# Substitutions in an antibody Fv modelled against an archaeal AbrB-family protein

The starting design was an antibody Fv, comprising heavy (HC) and light (LC) variable domains, set against an AbrB/MazE/SpoVT family DNA-binding domain-containing protein from a Nitrososphaerota archaeon.

Target sequence: MTNEVLLETTVLSRGERTTVPQRVKELLKLRSTPGKLTKLLWTQEGDEIVVTRGTPQSSFMKTLLSSDGTAAVPKHVREALKLKWTPDKAERILWIQKGNKIIVARYTEVESHILA

Starting design: VH: QVQLQESGPGLVKPSETLSLTCAVSGYSISNGGPWGWIRQPPGKGLEWIGSIYNLRITNYNPSLKSRVTISVDTSKNQFSLKLSSVTAADTAVYYCAGIYIRRSSVNNWGQGTLVTVSS VL: QSVLTQPPSVSAAPGQKVTISCSGSSSNIGSFYVSWYQQLPGTAPKLLIYDNNKRPSGIPDRFSGSKSGTSATLGITGLQTGDEADYYCGTLDNSLRVVFGGGTKLEIK

Predicted starting complex, target first:
Amino acid sequence: MTNEVLLETTVLSRGERTTVPQRVKELLKLRSTPGKLTKLLWTQEGDEIVVTRGTPQSSFMKTLLSSDGTAAVPKHVREALKLKWTPDKAERILWIQKGNKIIVARYTEVESHILA
Amino acid sequence: QVQLQESGPGLVKPSETLSLTCAVSGYSISNGGPWGWIRQPPGKGLEWIGSIYNLRITNYNPSLKSRVTISVDTSKNQFSLKLSSVTAADTAVYYCAGIYIRRSSVNNWGQGTLVTVSS
Amino acid sequence: QSVLTQPPSVSAAPGQKVTISCSGSSSNIGSFYVSWYQQLPGTAPKLLIYDNNKRPSGIPDRFSGSKSGTSATLGITGLQTGDEADYYCGTLDNSLRVVFGGGTKLEIK
């Protein structure tokens, strides 16, 4: 079993966007440079969603890392992770380091009898 | 009703590994989590040690991270703590815990077990 | 040093009320719900308040909670000698670490 270490969580916000954590930007070498467009690639590898730095040659789904540090979460990722934005509830995205890869997942929590 | 019960040695020698197990009853640990460990040195406050999410994803207190391992055994409905290279500073009551992220709360606590690190 | 700041102790007479403060930051209390725990002498902590201001079943309504900005407050009215305990605030941070206050000892005089 490869070590999976939680780096940070973010929420799916209005417009199906999320903040890209600073630690993820550092690990993927994503810098907000004036005049440069920085893109993220969101790739499904089996049951995992892997995030990498986008390149011009990639055929995979890309989204722009905006100057405010946010990016759109592509529809195929939202469908694979069952992420929905609603005004009443913020779905939470886990950012996980697995070896050399950055993976995203939806936090799932079964409502418990604990408080009944 | 969910219940958590710690087990393991109450005395550990310096430089050795502290090893504890939490038995979960009334709930299948494979259905959820996070599960975690919290400690309290005698007369002091609560310190979160770490958690395990989705049975695989670990999150550790940075002050302890290189010494901590949390793991799950779903066939026994248990999760475990290993803390390596212990010193007297690791003497504490250790609690296993059920954590509910959406409510930002530790909903279930074990009764706690004192582990003393002594020569 | 605890991540969240609480007063070390408070005291009051039976029947009176107290408040216990908990101060954090935008990355914890500012972003997540606050919980409170009661630890009676010699026992494990028990969840007292969750979701900033909600009580689990069995917790009387003389215990209350609130949150404003990066701070939270536990209120206890109608103090009884059985309320003498340590009280901790807790929450999460953006990395889903559990963070606690240093604890407040309530003395009933």

All structures and outcomes here were computed, and none was measured. Numbering runs sequentially along each chain rather than by an antibody scheme, and residues without an HC or LC label belong to the target.

The Fv engaged both ends of the target. Along the N-terminal strand, HC T58 paired backbones with E4 and L6, LC N94 did so with T9, and HC I57 and LC L96 packed against L6. CDR-H3 met the C-terminal helix at Y107, E109 and E111, while LC F32 rested on R92. Each candidate was built on, and compared with, the best design so far, called the template.

## HC Y27→H/HC R102→F/LC Y50→K

HC Y27 grazed V110 and S112, and LC Y50 had no stable contact. HC R102 formed a backbone hydrogen bond to E109 but lay near the like-charged K89. Together, these substitutions likely disfavored complex formation, and they were dropped. No reliable pose emerged, leaving the responsible change unidentified.

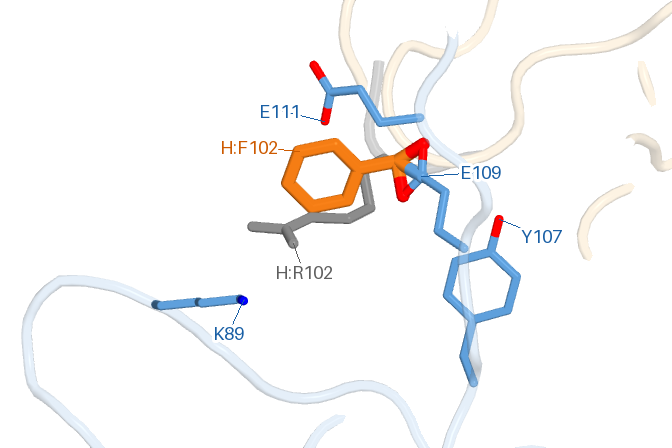
HC R102→F near K89, Y107, E109 and E111, with the old side chain gray, the new one orange and target residues blue. Only one of the repeated predictions is pictured each time, with dashes for its possible hydrogen bonds; only those that persist from model to model count as bonds in the text.

## HC P34→V

HC P34, in CDR-H1, brushed Y107. With valine there, binding held steady in the model, and the template was retained. The new residue brushed V110 instead, so one marginal nonpolar contact had apparently replaced another.

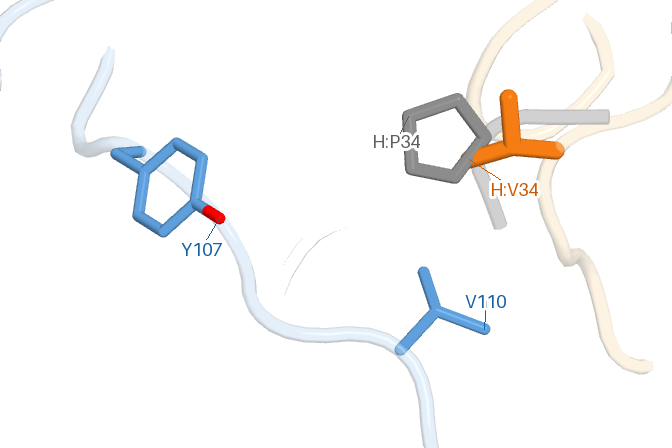
HC P34→V with target Y107 and V110.

## HC N59→E

HC N59, in CDR-H2, packed against L6. Predicted affinity decreased as a result of the substitution, which was discarded. The complex could not be modelled with confidence; a carboxylate may be costly to bury against leucine, particularly on an already acidic strand.

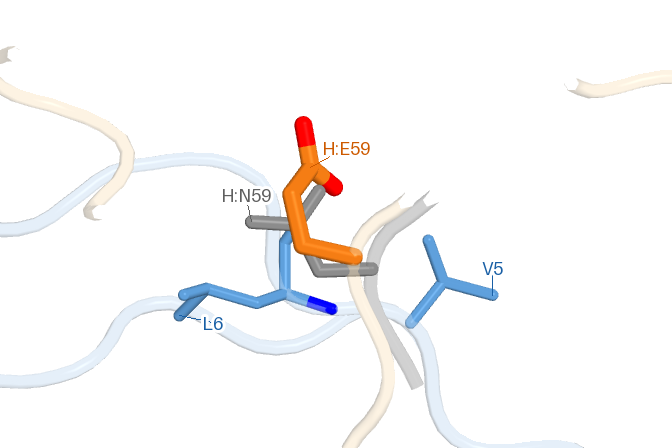
HC N59→E beside target V5 and L6.

## HC I57→R

HC I57, also in CDR-H2, lay against E4, L6 and I96. The variant's modelled grip was looser than before, so isoleucine stayed. No dependable pose was found. Although arginine might have paired with E4, the L6/I96 patch presumably needed a hydrophobic partner.

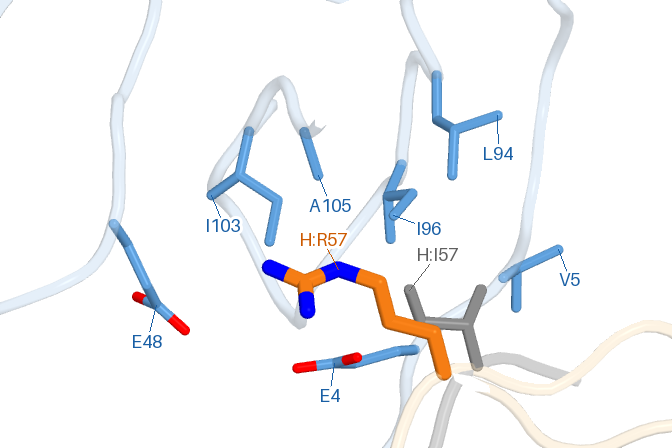
HC I57→R among target E4, V5, E48, L94, I96, I103 and A105.

## HC Y100→H

HC Y100, in CDR-H3, packed on E109 and E111 and hydrogen-bonded to the latter. Recognition was predicted to improve with histidine, and this candidate became the template. HC H100 packed on H113 in place of the glutamates. The smaller ring may have fitted better beside the C-terminal tail, and the tyrosine's hydrogen bond appeared dispensable.

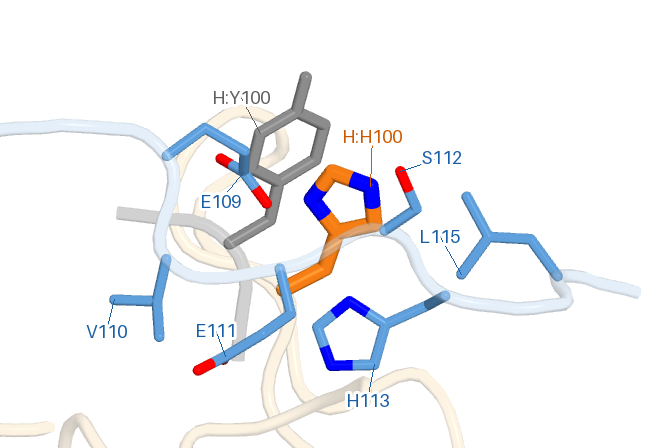
HC Y100→H with target E109, V110, E111, S112, H113 and L115.

## HC P34→F/HC R102→K/HC N107→T

In this template, HC P34 had no persistent contact, HC R102 kept its backbone bond to E109, and HC N107 packed on L115. The variant was expected to bind more weakly than the template and was set aside. HC F34 found no partner, HC K102 preserved the bond while packing on Y107 and E109, and HC T107 met I114. HC Y53 moved from L6 to L94 and the T108 backbone, and HC Y27 reached V110. These exchanges did not explain the decline.

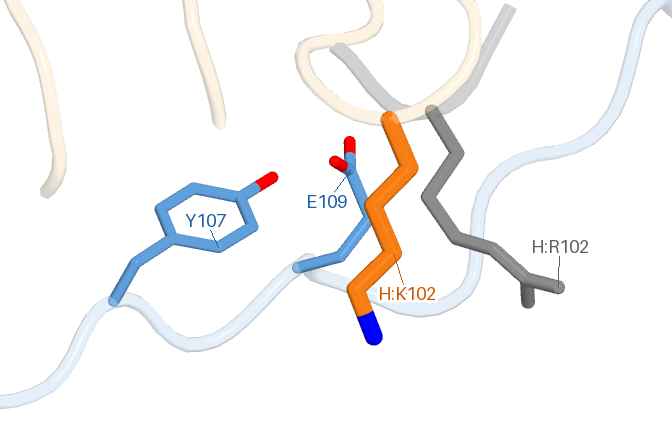
HC R102→K with target Y107 and E109.

## HC N31→L

HC N31, in CDR-H1, only skimmed E111 and S112. Leucine likely disfavored complex formation and was not kept. It barely reached V110, although HC G33 gained a backbone bond to Y107 and LC N94 packed on E8. A hydrophobic side chain may have gained little at this polar margin.

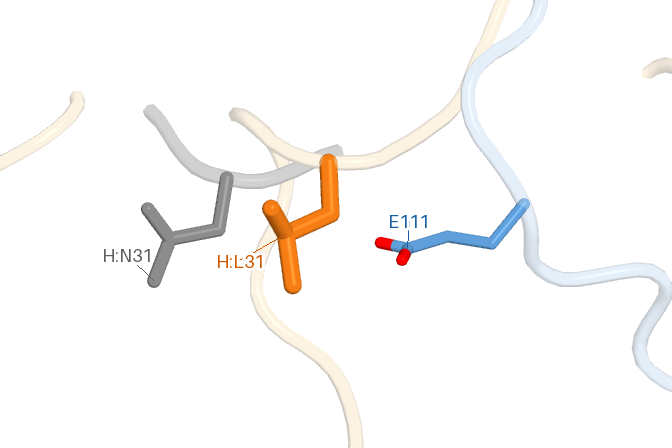
HC N31→L near target E111.

## HC S30→F/HC I99→R

Neither HC S30 in CDR-H1 nor HC I99 in CDR-H3 touched the target consistently. With both replaced, modelled binding dropped sharply, and the template stood. No credible pose remained. Either larger residue could have disturbed the loops that presented the contacting side chains.

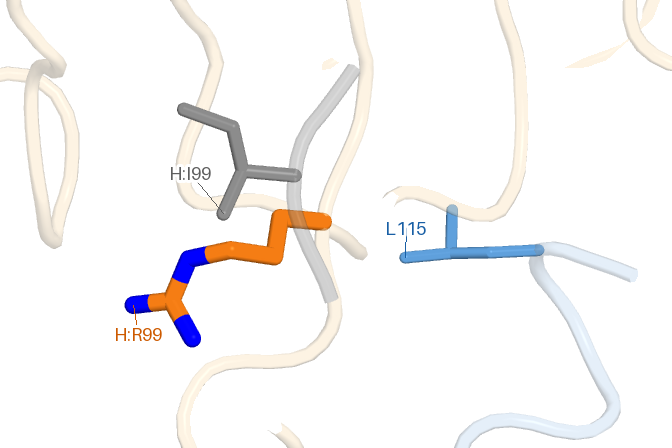
HC I99→R near target L115.

## LC F32→Y/LC S95→R

LC F32, in CDR-L1, packed on R92, and LC S95, in CDR-L3, hydrogen-bonded to the L7 backbone. Computed affinity decreased, and the pair was rejected. LC Y32 lost R92, LC R95 packed on E8 without a salt bridge, and LC N94 lost a backbone bond to T9. These losses perhaps outweighed new packing by HC N59 on L6 and by HC H100 on E109 and I114.

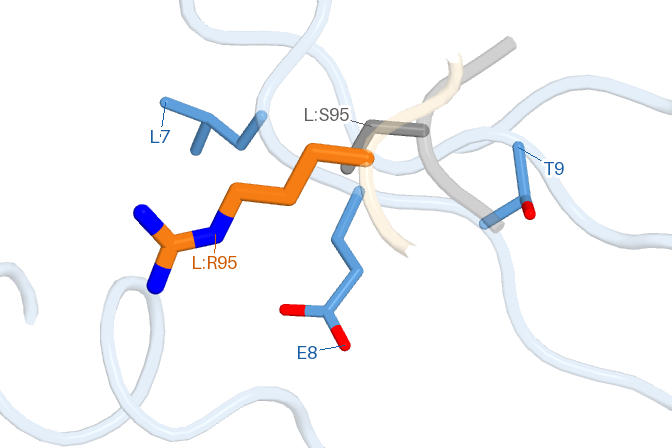
LC S95→R beside target L7, E8 and T9.

## HC Y53→L/HC R102→K

HC Y53, in CDR-H2, packed on L6, and HC R102 formed its backbone bond to E109. This variant's predicted grip was tighter than before, making it the template. HC L53 had no lasting contact, HC K102 packed on E109, and HC N59 regained L6. Removing the ring may have let CDR-H2 settle against the strand, while lysine still complemented the acidic helix. Lysine had also appeared in a rejected candidate, and neither substitution could be credited alone.

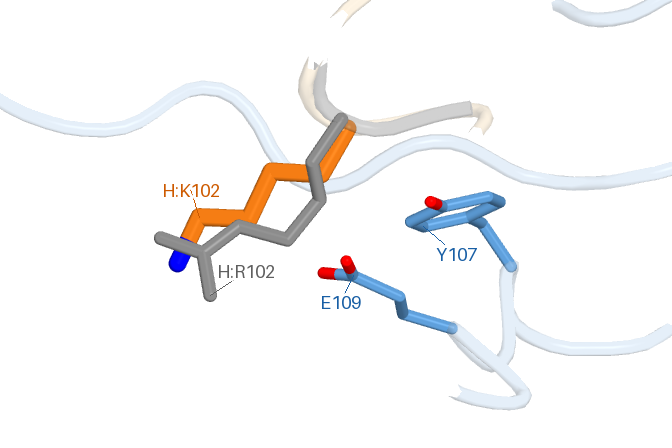
HC R102→K alongside target Y107 and E109.

## HC N31→R/HC I57→S/HC N59→W

HC N31 grazed V110 and E111, HC I57 covered E4, L6 and I96, and HC N59 lay on L6. Recognition was predicted to deteriorate greatly, and none of the three was adopted. The model gave no trustworthy pose. Serine plausibly uncovered the hydrophobic patch and tryptophan may have crowded the strand, but their effects were not separable.

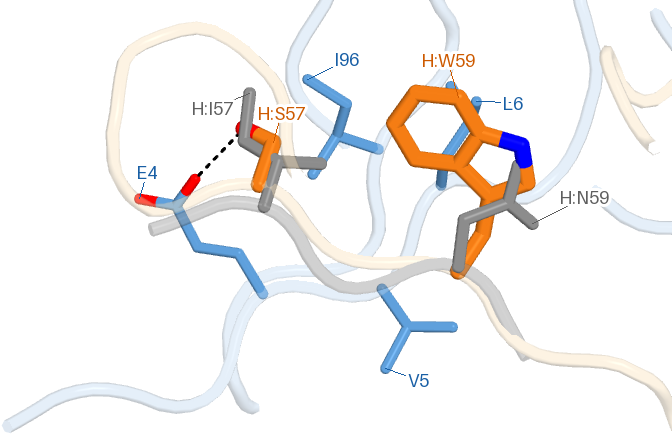
HC I57→S/HC N59→W with target E4, V5, L6 and I96.

## HC P34→S/HC N59→T/LC S95→A

HC P34 lacked a stable contact, HC N59 packed on L6, and LC S95 lightly touched L6 through T9. The variant was expected to bind more strongly than the template and replaced it. The pose shifted, with HC S34 forming a backbone hydrogen bond to H113, while HC T59 and LC A95 only skimmed the strand. HC K102 left E109, which now formed a salt bridge with HC R56 and a hydrogen bond from its backbone to HC N54; HC L53 packed on V110. This new CDR-H2 hold on the helix probably underlay the gain, though no single substitution was isolated.

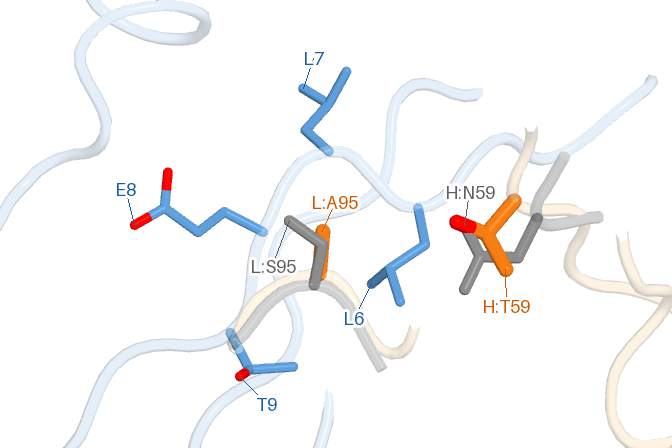
LC S95→A/HC N59→T along target L6, L7, E8 and T9.

## HC N108→T/LC F32→V/LC A95→G

HC N108 brushed L115, LC F32 packed on R92, and LC A95 skimmed L6 through T9. The combination likely disfavored complex formation by a wide margin and was abandoned. HC T108 and LC V32 made no regular contact, and LC G95 still skimmed the strand. The pose moved, breaking the CDR-H2 contacts with E109 and V110. HC H100, HC I101 and HC Y27 engaged those residues instead, apparently without compensating.

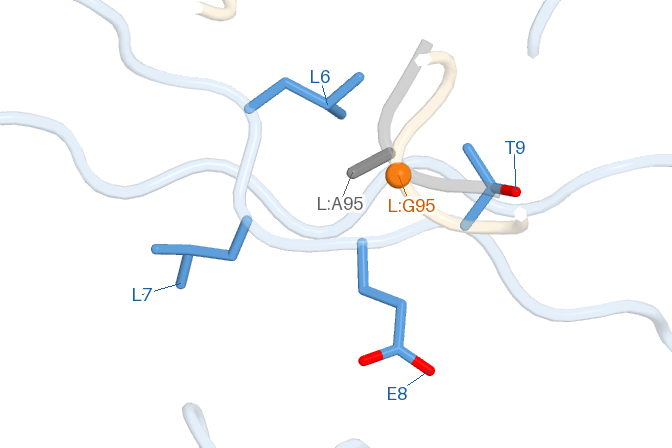
LC A95→G along target L6, L7, E8 and T9.

## HC T59→L/LC S31→L

HC T59 was in slight contact with L6, as LC S31 was with R92. Binding fell steeply in the model, so the template was unchanged. HC L59 packed on L6, but LC L31 lost R92. The bonds from HC N54 and HC R56 to E109 disappeared, as did one from LC N94 to R92. Added hydrophobic packing seemed a poor exchange for these polar links.

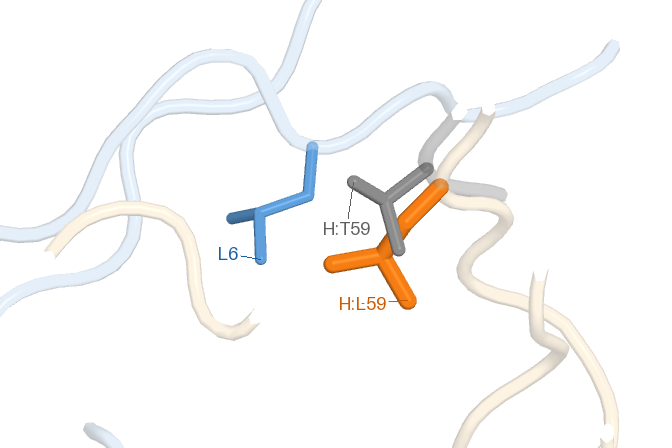
HC T59→L against target L6.

## LC S31→G/LC F32→I/LC N94→F

All three residues touched R92: LC S31 lightly, LC F32 by packing and LC N94 through a hydrogen bond. LC N94 also paired backbones with T9. Predicted affinity decreased markedly, and the candidate was discarded. LC F94 kept that pairing and packed on E8, but none of the three retained R92. The pose shifted, HC L53 moved from V110 to Y107, and CDR-H2 released E109. Losing R92 may have unsettled the whole orientation.

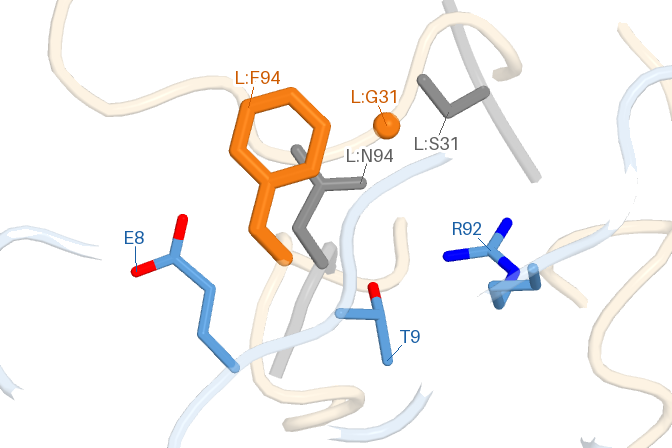
LC N94→F/LC S31→G with target E8, T9 and R92.

## HC S34→T

HC S34 formed the backbone hydrogen bond to H113. With threonine, the modelled grip was looser than before, and serine was retained. HC T34 merely brushed Y107 in a shifted pose. CDR-H3 returned to E109, while HC N54 lost E109, HC L53 lost V110 and HC Y27 lost I114. Like valine earlier, threonine is β-branched and did not bond to H113, suggesting that this arrangement needed a small, unbranched residue.

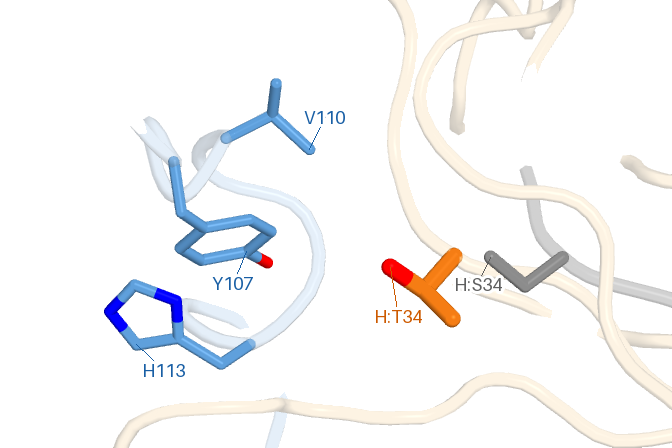
HC S34→T with target Y107, V110 and H113.

## Final design

The best design carried HC P34→S/HC Y53→L/HC N59→T/HC Y100→H/HC R102→K/LC S95→A. It was predicted to bind far better than the starting Fv, with a confidently modelled interface.

Final sequence: VH: QVQLQESGPGLVKPSETLSLTCAVSGYSISNGGSWGWIRQPPGKGLEWIGSILNLRITTYNPSLKSRVTISVDTSKNQFSLKLSSVTAADTAVYYCAGIHIKRSSVNNWGQGTLVTVSS VL: QSVLTQPPSVSAAPGQKVTISCSGSSSNIGSFYVSWYQQLPGTAPKLLIYDNNKRPSGIPDRFSGSKSGTSATLGITGLQTGDEADYYCGTLDNALRVVFGGGTKLEIK

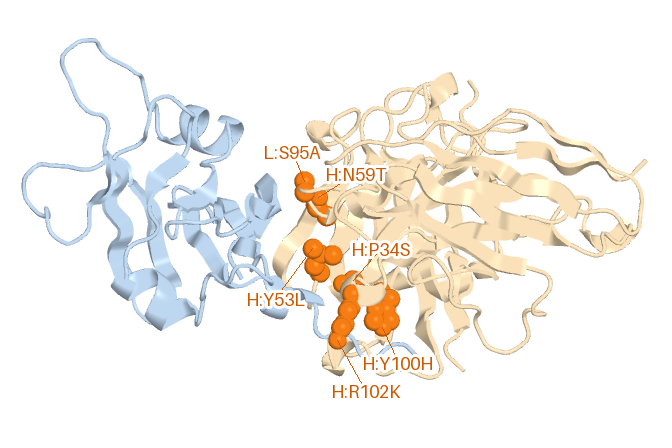
The final complex, with the target pale blue, the Fv pale orange and side chains differing from the start as orange spheres.

## What the predictions favored

On the N-terminal strand, the predictions favored backbone pairing by HC T58 and LC N94, with aliphatic cover for L6 from HC I57 and LC L96. At R92, they favored the ring of LC F32 and the polar side chain of LC N94.

On the helix, the preferred arrangement combined positive charge with hydrophobic packing. HC R56 bridged E4 and E109, HC N54 bonded to the E109 backbone, HC K102 lay on E111, and HC L53 and HC I101 covered V110. The tail was held by a small serine at HC 34, histidine at HC 100 (now on L115), HC Y27 on I114, HC V2 on L115 and HC N107 at the A116 backbone.

Single substitutions argued against arginine at HC 57, glutamate at HC 59, leucine at HC 31 and threonine in place of HC S34. Combined substitutions argued, less directly, against bulk at HC 30, HC 59 and HC 99, and against replacing LC F32. New contacts did not make up for predicted losses at R92 or in the hold of CDR-H2 on E109.